# Reading a minibinder's interface with a TetR/AcrR family regulator

The target was a TetR/AcrR family transcriptional regulator from Streptomycetaceae: MQERAARTRRTLVSAAACEFDRCGYTGASLVRISRAAGISMGALTFHFPNKEELAEVVRAQGHEITVAVVERLRVREEAPVPSVVALTLALAGLLEQEACVRAAARLTRERPGCGPDWTSAWVPTVHERLRRLGAQGDGFRAAGGREFQVDPGADRWALAALATHLIAGVEADVRRRAGGEEEPDGRTAAQLARIWDLVLSGQADATSDTGTAADAGTAADPTADRTPDADTDGRDRPSGSSAP

The starting design was a 68-residue minibinder: SKSAFEIYLDIERDYLEEALRRGEELDPDDVRRFIRFLRSLLRDVRDDPDAEGSRAMAREIIRLAEQF

Co-folded model of the target and the binder:
């Protein structure tokens, strides 16, 4: 009996996560949740007397899953900026894979104060990691060959805001793909990773020939193929239309 | 130099290797979720010639996670 009731409860919470993610709190329907779960309305209301209580459980579960991932990433000492980058990629993965996490994020915005804020699972960690900037040589060491030039005071707040905005954008893109017909550039986590690569390179447009003629004035590096993101040694690229 | 993907993958690989060395039990749901995410990354960068290193690393990490 306890095992069957626990399985029923888990099934209801999973169906509810999808419904809250898709429709928000106001739009969510207990009838649709019951139907999606394959569980009668009577059994649903036995476990969750009302929509608010079900939403609180979904929200808490999404928060708990997020906390567990954040704690996993804490067990390894990393430089501040790489630590935040890795955290945002892990969060993007959660947002892509877990309706419960997406629902927790949405419910946090729609029902402030009605349970743990999803952002409380990770935003304080972003600030905590970035506070160590400057204490460990500006945090650029762990990026291998990449060099981060950081003004500790101003750059801390900007990087924290950037991480927060990027994750909000990921949530929106993932939700749009799940419910809409437009694919963002098809690779939400991949796009996030490339944004970080651009921001941290110190040469925001160095690989783009459309930015500045002086930068691409010669065919210095190989051809303009699909490799511009990982160009390491050469910098050869056709200077575009000009023939040498 | 390491891309953002490589930074992330290095951290996750180190976590899994340490968990295996310690004989830790991981939540099966977390492991499945993680593998699903890595497969999504592989799909999203399938045709990117600059991502071959990241793809190889992701495949290695999937094999490691499957041991749990």
């Amino acid at each position: 009996m306890q095992e069957r009731a626990a399985r029923t409860r888990r099934t209801l919470v999973s169906a509810a996560a999808c419904e809250f993610d898709r429709c928000g709190y106001t739009g969510a329907s207990l009838v649709r949740i019951s139907r999606a779960a394959g569980i009668s309305m009577g059994a649903l209301t036995f476990h969750f007397p009302n929509k608010e209580e079900l939403a609180e459980v979904v929200r808490a579960q999404g928060h708990e899953i997020t906390v567990a991932v954040v704690e996993r990433l804490r067990v390894r000492e990393e430089a501040p900026v790489p630590s935040v980058v890795a955290l945002t990629l892990a969060l993007a993965g959660l947002l892509e894979q877990e309706a419960c996490v997406r629902a927790a994020a949405r419910l946090t915005r729609e029902r402030p104060g009605c349970g743990p804020d999803w952002t409380s699972a990770w935003v304080p960690t972003v600030h905590e990691r970035l506070r160590r900037l400057g204490a460990q040589g500006d945090g650029f060491r762990a990026a291998g060959g990449r060099e981060f030039q950081v003004d500790p005071g101003a750059d801390r707040w900007a990087l924290a805001a950037l991480a927060t905005h990027l994750i909000a954008g990921v949530e929106a893109d993932v939700r749009r793909r799940a419910g809409g017909e437009e694919e963002p550039d098809g690779r939400t986590a991949a796009q996030l990773a490339r944004i970080w690569d651009l921001v941290l390179s110190g040469q925001a447009d160095a690989t783009s020939d459309t930015g500045t003629a002086a930068d691409a004035g010669t065919a210095a590096d190989p051809t303009a193929d699909r490799t511009p993101d990982a160009d390491t040694d050469g910098r050869d690229r056709p200077s575009g239309s000009s023939a040498p | 130099s390491k891309s953002a993907f490589e930074i992330y993958l290095d951290i996750e690989r180190d976590y899994l290797e340490e968990a295996l060395r310690r004989g830790e039990e991981l939540d099966p749901d977390d492991v499945r979720r993680f593998i699903r995410f890595l497969r999504s990354l592989l799909r999203d960068v399938r045709d990117d010639p600059d991502a071959e290193g990241s793809r190889a690393m992701a495949r290695e990490i999937i094999r490691l996670a499957e041991q749990f």

Two binder helices lay against a mostly helical site. The first covered a nonpolar patch around the target's Ala86, Leu89, Ala90 and Ala193, and set acidic side chains against its Arg72 and Arg76. The second reached across the target's Gly93 to Gln97 and Glu98.

All structures and outcomes here were computed rather than measured, with each change judged by how a structure prediction model rated the interface. Each trial was made from the running best, initially the starting design, and compared with it.

## Along the two contact helices

Trial 1 put histidine in place of Ala4, early in the binder's first helix, and computed binding fell sharply. Alanine had rested against the target's Ala193, with a backbone hydrogen bond to Asp197. The variant could not be placed reliably on the target, perhaps because the ring needed more room than this spot offered.

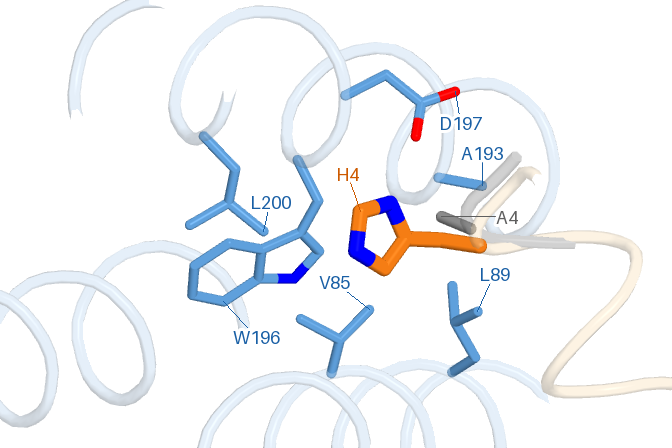
Histidine (orange) in place of the binder's Ala4 (gray), with target residues including Ala193, Trp196 and Asp197 in blue. Here and below, any dashes link polar atoms that lie close in one sampled model; some don't hold up in repeat predictions, and the text doesn't count them.

Trial 2, with leucine in place of Arg33 in the second helix, gave a poorer predicted binder. Arginine had lain against the target's Glu98 and formed a salt bridge with it, whereas leucine only grazed Gln97 and Glu98. A shorter, uncharged side chain could not keep that pairing, which probably explained the loss.

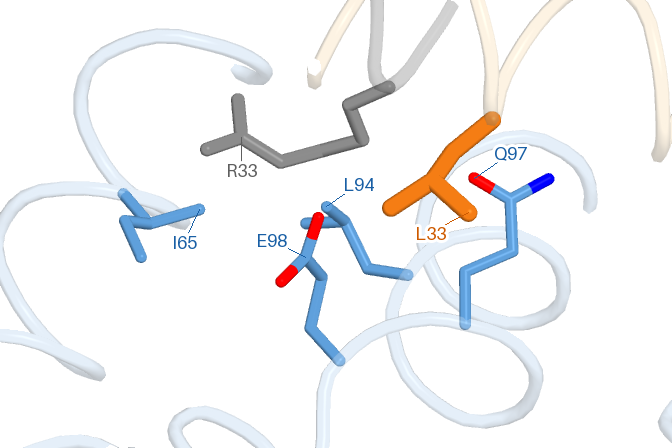
Leucine in place of the binder's Arg33, beside the target's Gln97 and Glu98.

Proline in place of Asp14, in the first helix, left computed binding about level in trial 3. Proline kept contact with the target's Arg76 but gave up the salt bridge. Elsewhere, the binder's Phe5 lost most of its packing, while its Ile11 and Leu41 gained some. Although proline usually strains a helix, it was tolerated here, suggesting that this bridge was dispensable.

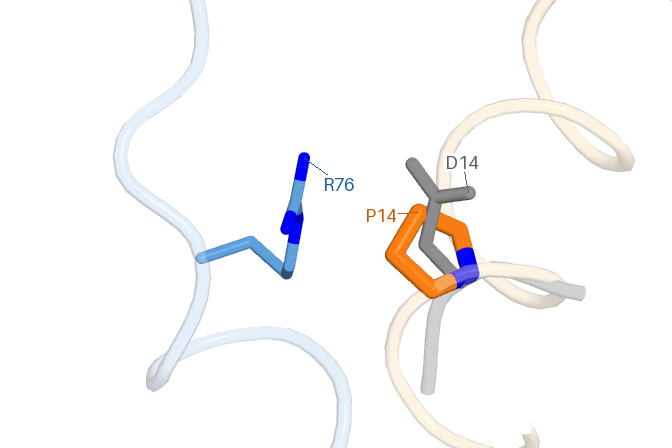
Proline in place of the binder's Asp14, next to the target's Arg76.

In trial 4, valine in place of Glu12, on the same helix, made the modelled interaction much weaker. Glutamate had formed a salt bridge with the target's Arg72, and without it no dependable binding arrangement emerged. This charge pair seemed to matter more than the one at binder position 14, though valine's poor fit to helices may also have contributed.

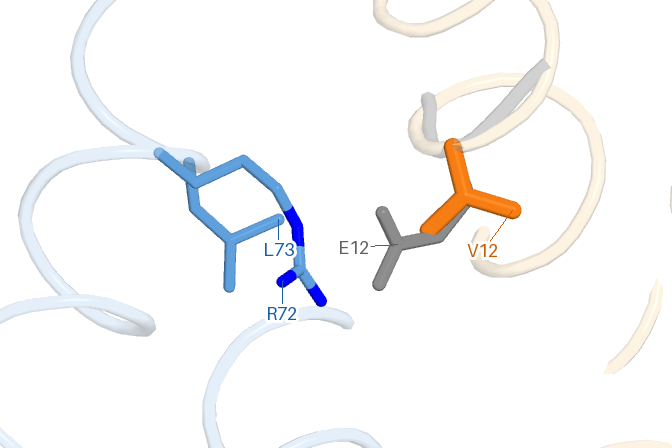
Valine in place of the binder's Glu12, laid onto the earlier pose near the target's Arg72 and Leu73.

Trial 5 combined methionine in place of Ser1 with tyrosine in place of Arg33, and scored far below the running best. The binder's first residue had no lasting contact in either form. The binder shifted, and tyrosine met the target's Gly93, Gln97 and Pro184 and hydrogen-bonded to Glu96. However, position 33 lost its salt bridge, and the binder's Asp30 came near the target's similarly charged Glu98. Poorer charge matching was a plausible cause, although neither change was tested alone.

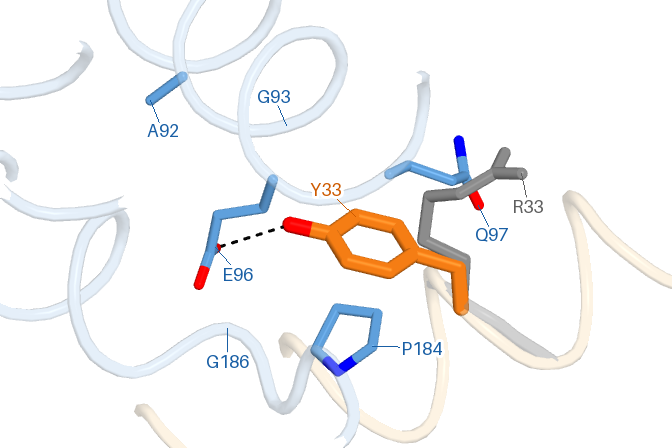
Tyrosine in place of the binder's Arg33, with the old binder laid onto the new pose near the target's Glu96, Gln97 and Pro184.

## The nonpolar patch and the binder's loops

Trial 6 placed valine in place of Phe5 in the first helix, with little effect on computed binding. The ring had covered the target's Leu89, Ala189, Ala190 and Ala193, while valine only brushed Leu89 and Ala193. That broad contact apparently contributed less than its size suggested.

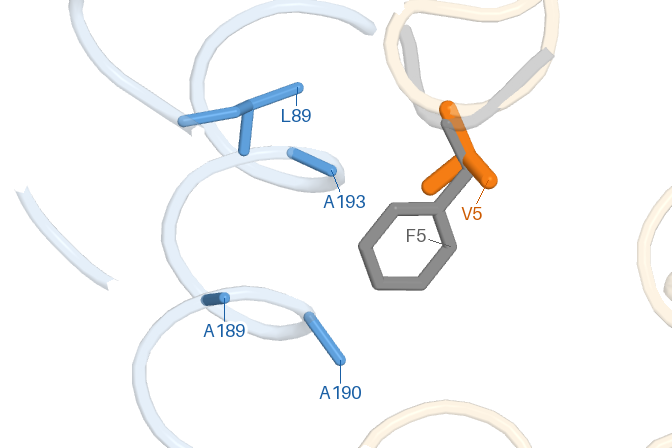
Valine in place of the binder's Phe5, facing the target's Leu89, Ala189, Ala190 and Ala193.

With tyrosine in place of Ser1, trial 7 scored about the same as the running best. Neither residue held a steady contact with the target, so the ring at the binder's tip seemed to have nothing to act on.

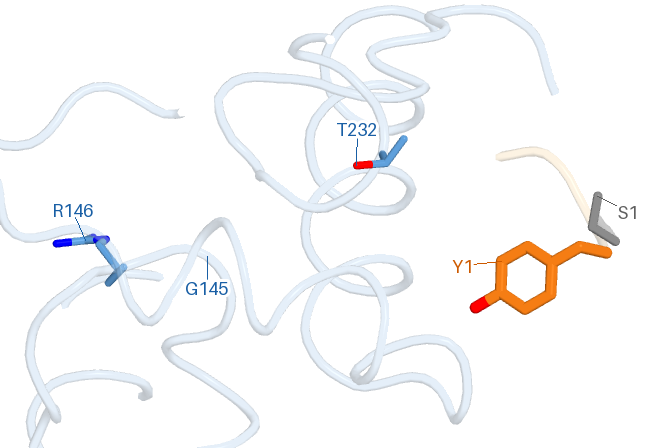
Tyrosine in place of the binder's Ser1, with the target's Gly145, Arg146 and Thr232.

Trial 8 used phenylalanine in place of Asp50, in a binder loop, and the modelled interaction was essentially unchanged. Neither side chain engaged the target consistently. The pose moved and the binder's Phe5 left the target's Leu89, again without evident cost.

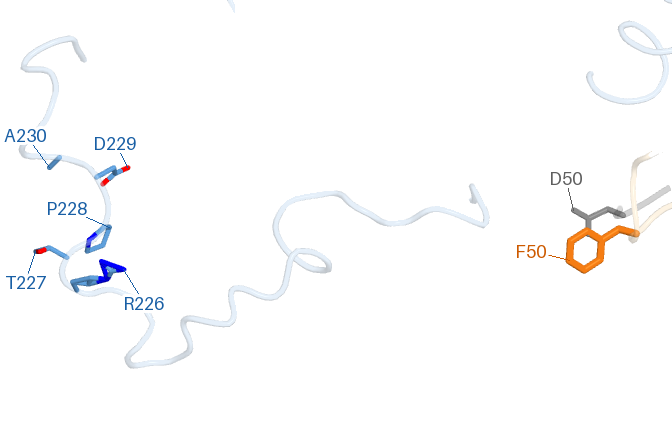
Phenylalanine in place of the binder's Asp50, with the target's stretch from Arg226 to Ala230.

Trial 9 paired arginine in place of Lys2 with phenylalanine in place of Tyr8, and computed binding held steady. Near the binder's tip, arginine gained a salt bridge to the target's Glu78. In the first helix, phenylalanine kept tyrosine's contacts with the target's Ala86, Leu89 and Ala90, suggesting that the hydroxyl was unnecessary. The pose also shifted and the binder's Phe5 lost packing, so gains and losses may have cancelled.

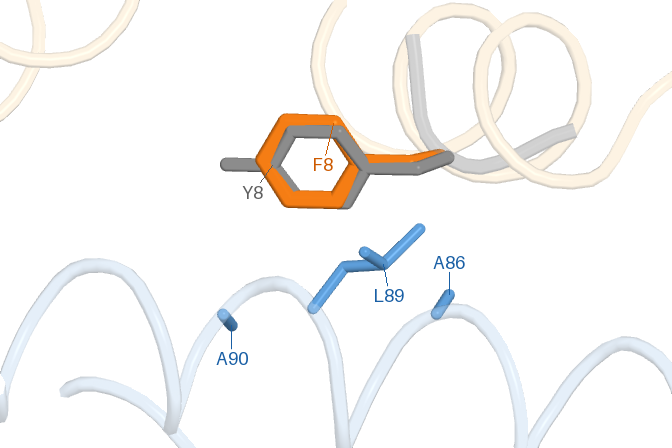
Phenylalanine in place of the binder's Tyr8, over the target's Ala86, Leu89 and Ala90.

Methionine in place of Ala4 made trial 10 a poorer predicted binder. It kept the backbone hydrogen bond to the target's Asp197 and reached Val85, Trp196 and Leu200. Meanwhile, the binder's Phe5 lost some packing and its Ile7 left the target's Pro82. Together with the histidine result, this suggested that a small residue here let the helix sit closely.

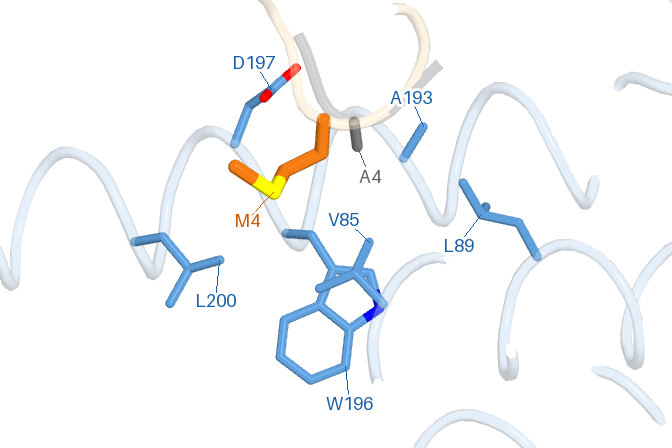
Methionine in place of the binder's Ala4, among the target's Val85, Trp196, Asp197 and Leu200.

Trial 11 put valine in place of Tyr8 and tryptophan in place of Ile11, both in the first helix, and computed binding dropped steeply. Tyrosine had covered the nonpolar patch, and isoleucine had leaned on the target's Arg76 and Glu78. The variant's placement was too uncertain to interpret. A gap at binder position 8, crowding at position 11, or both could have been responsible.

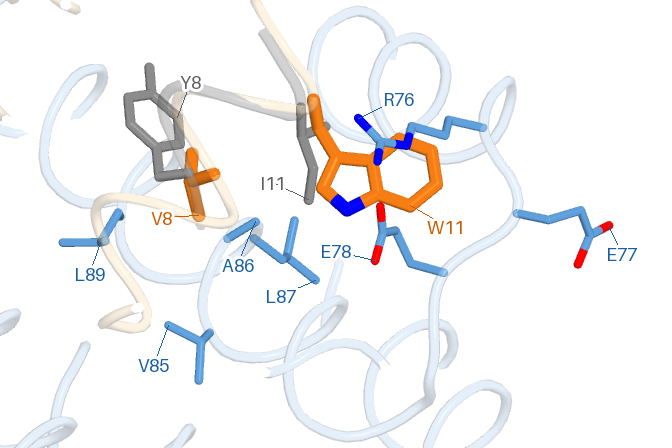
Valine and tryptophan in place of the binder's Tyr8 and Ile11, laid onto the earlier pose near the target's Arg76, Glu78, Ala86 and Leu89.

Trial 12 put tryptophan in place of Pro49, in a binder loop, and scored above the running best. Neither residue made a lasting target contact. Elsewhere, the binder's Phe37 gained the target's Gln97 and the binder's Leu41 gained the target's Gly186, while the binder's Asp44 left the target's Arg187. Replacing a rigid proline may have let the second helix settle differently, but the contacts gave no direct explanation. Trp49 was carried forward.

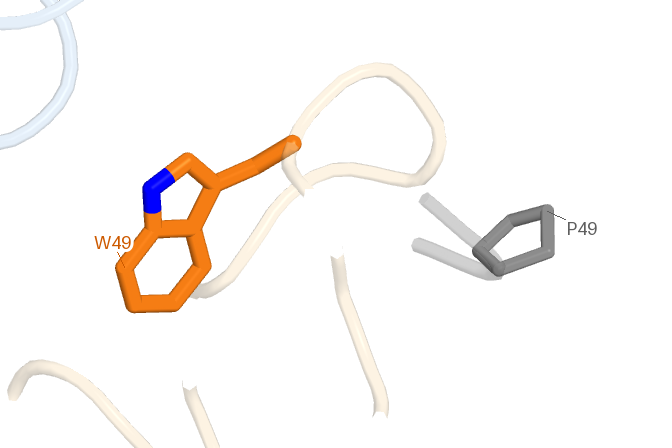
Tryptophan in place of the binder's Pro49, with the old binder laid onto the new pose and no target residue close enough to draw.

## The face of the second helix

In trial 13, proline in place of Arg33 and tyrosine in place of Phe34 greatly weakened the modelled interaction. Proline still touched the target's Glu98 but could not form a salt bridge, and either ring at binder position 34 only skimmed the target's Arg72. The binder's Arg13 also approached the target's Arg76, bringing positive charges together. The lost bridge fitted the earlier Arg33 results, though helix strain or the added hydroxyl could have shared the blame.

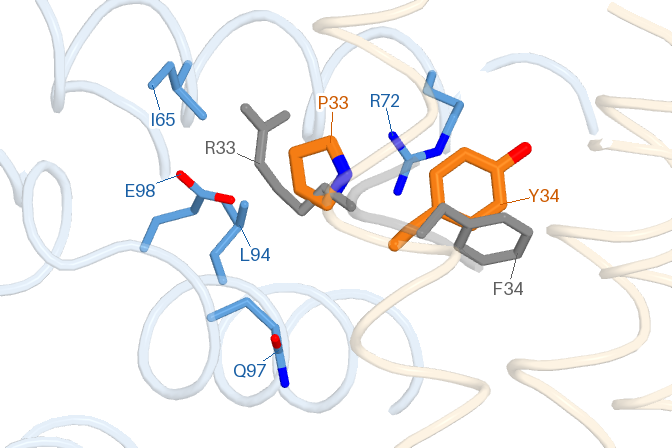
Proline and tyrosine in place of the binder's Arg33 and Phe34, near the target's Arg72, Gln97 and Glu98.

Aspartate in place of Phe37 gave a far poorer predicted binder in trial 14. The ring had lain across the target's Gly93, Gln97 and Ala189, and the variant yielded no trustworthy pose. Glycine leaves a helix surface open for a large nonpolar neighbour. Aspartate probably covered it poorly, and its charge would be costly to bury.

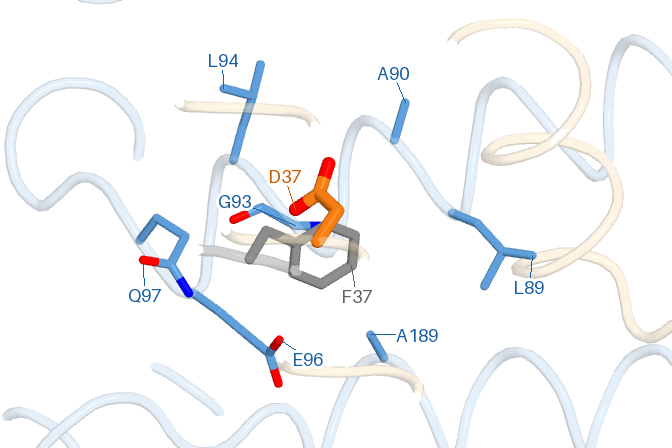
Aspartate in place of the binder's Phe37, laid onto the earlier pose by the target's Gly93, Gln97 and Ala189.

## Around the target's Arg76

Trial 15 combined isoleucine in place of Asp14 with glutamate in place of Asp48, and computed binding went down a long way. Isoleucine stayed against the target's Arg76 without the salt bridge. In the binder's loop, position 48 lost a faint contact with the target's Arg194, and the binder's Phe37 also left the target's Gln97. Because proline had removed the same bridge harmlessly, that loss alone was an unconvincing explanation, and the cause remained unresolved.

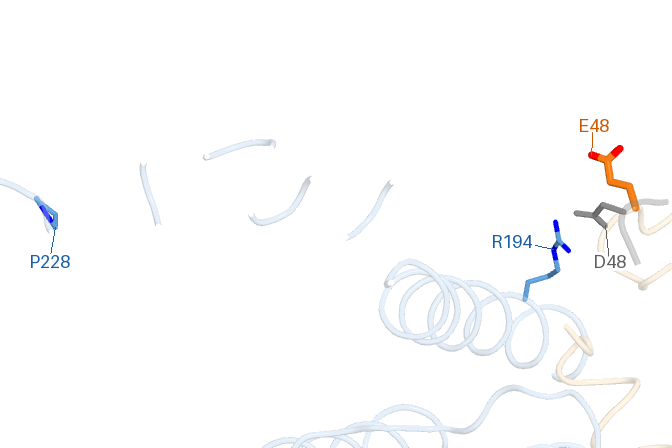
Glutamate in place of the binder's Asp48, with the target's Arg194 and Pro228.

Trial 16, with serine in place of Asp10 in the first helix, scored roughly level with the running best. A backbone hydrogen bond to the target's Arg76 gave way to a glancing contact, and packing along the second helix changed a little. That hydrogen bond appeared to be expendable.

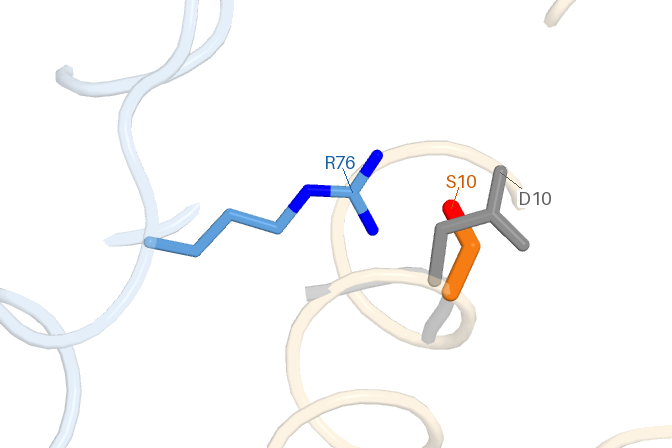
Serine in place of the binder's Asp10, beside the target's Arg76.

Trial 17 combined methionine in place of Phe5 with tyrosine in place of Ile11, and the modelled interaction got stronger. Methionine kept only the contact with the target's Ala193. Where isoleucine had met the target's Arg76 and Glu78, tyrosine spanned Leu73, Arg76, Ser83 and Ala86. The pose shifted, and the gain came despite the binder's Lys2 and Arg13 nearing the target's positive Arg76. The ring's wider reach was a plausible reason, but neither change was isolated. Both were carried forward.

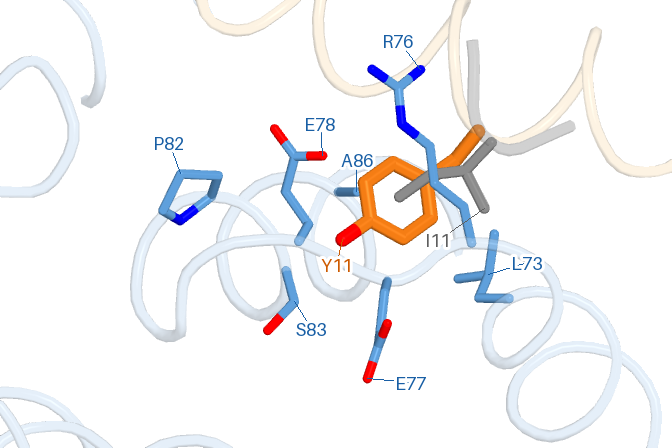
Tyrosine in place of the binder's Ile11, among the target's Leu73, Arg76, Ser83 and Ala86.

## Over the target's Gly93

Trial 18 put leucine in place of Phe34 and isoleucine in place of Phe37, in the second helix, and computed binding scarcely moved. Binder position 34 still only grazed the target's Arg72. In a shifted pose, isoleucine kept the target's Gly93 and Gln97, gained Leu94, and lost Glu96 and Ala189. Set beside the aspartate result, this suggested that nonpolar bulk mattered more than an aromatic ring. Neither change was kept.

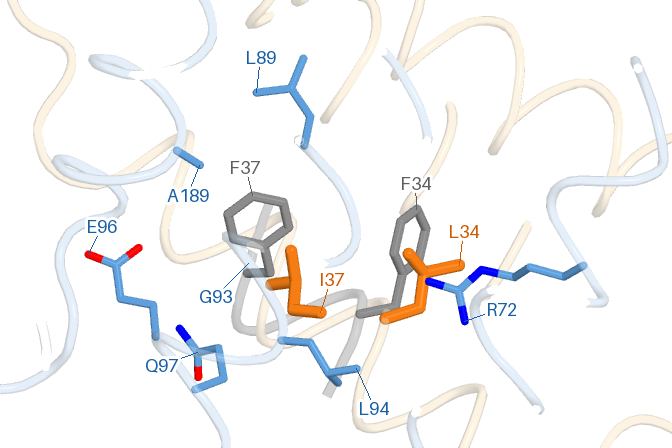
Leucine and isoleucine in place of the binder's Phe34 and Phe37, near the target's Arg72, Gly93, Leu94 and Gln97.

## The whole interface

The best design overall came from trial 17, carried Met5, Tyr11 and Trp49, and scored far above the start, with a confidently predicted interface: SKSAMEIYLDYERDYLEEALRRGEELDPDDVRRFIRFLRSLLRDVRDDWDAEGSRAMAREIIRLAEQF

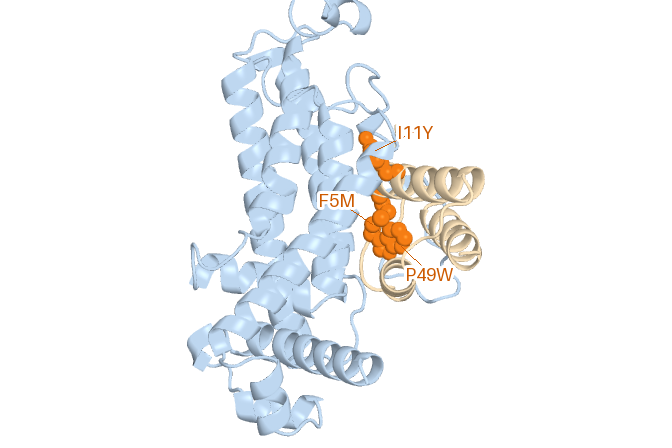
The final complex, with the target in pale blue, the binder in pale orange and side chains that differ from the start as orange spheres.

On the binder's first helix, the predictions favored a small residue at position 4 and glutamate at 12, facing the target's Arg72. Either tyrosine or phenylalanine suited binder position 8, over the nonpolar patch. On the second helix, they favored arginine at 33, paired with the target's Glu98, and a sizeable nonpolar side chain at 37, over the target's Gly93. The binder's Tyr11 and Met5 were favored as a pair, and its Trp49 for less clear reasons. Binder positions 1, 5, 10 and 50 tolerated the single changes tried.

The predictions argued against enlarging the binder's Ala4, removing the charges at 12 or 33, placing an acid at 37, or combining valine at 8 with tryptophan at 11. Isoleucine at 14 with glutamate at 48 was also disfavored. Extra contacts alone were a poor guide, since computed binding fell in several variants that gained them while losing existing ones.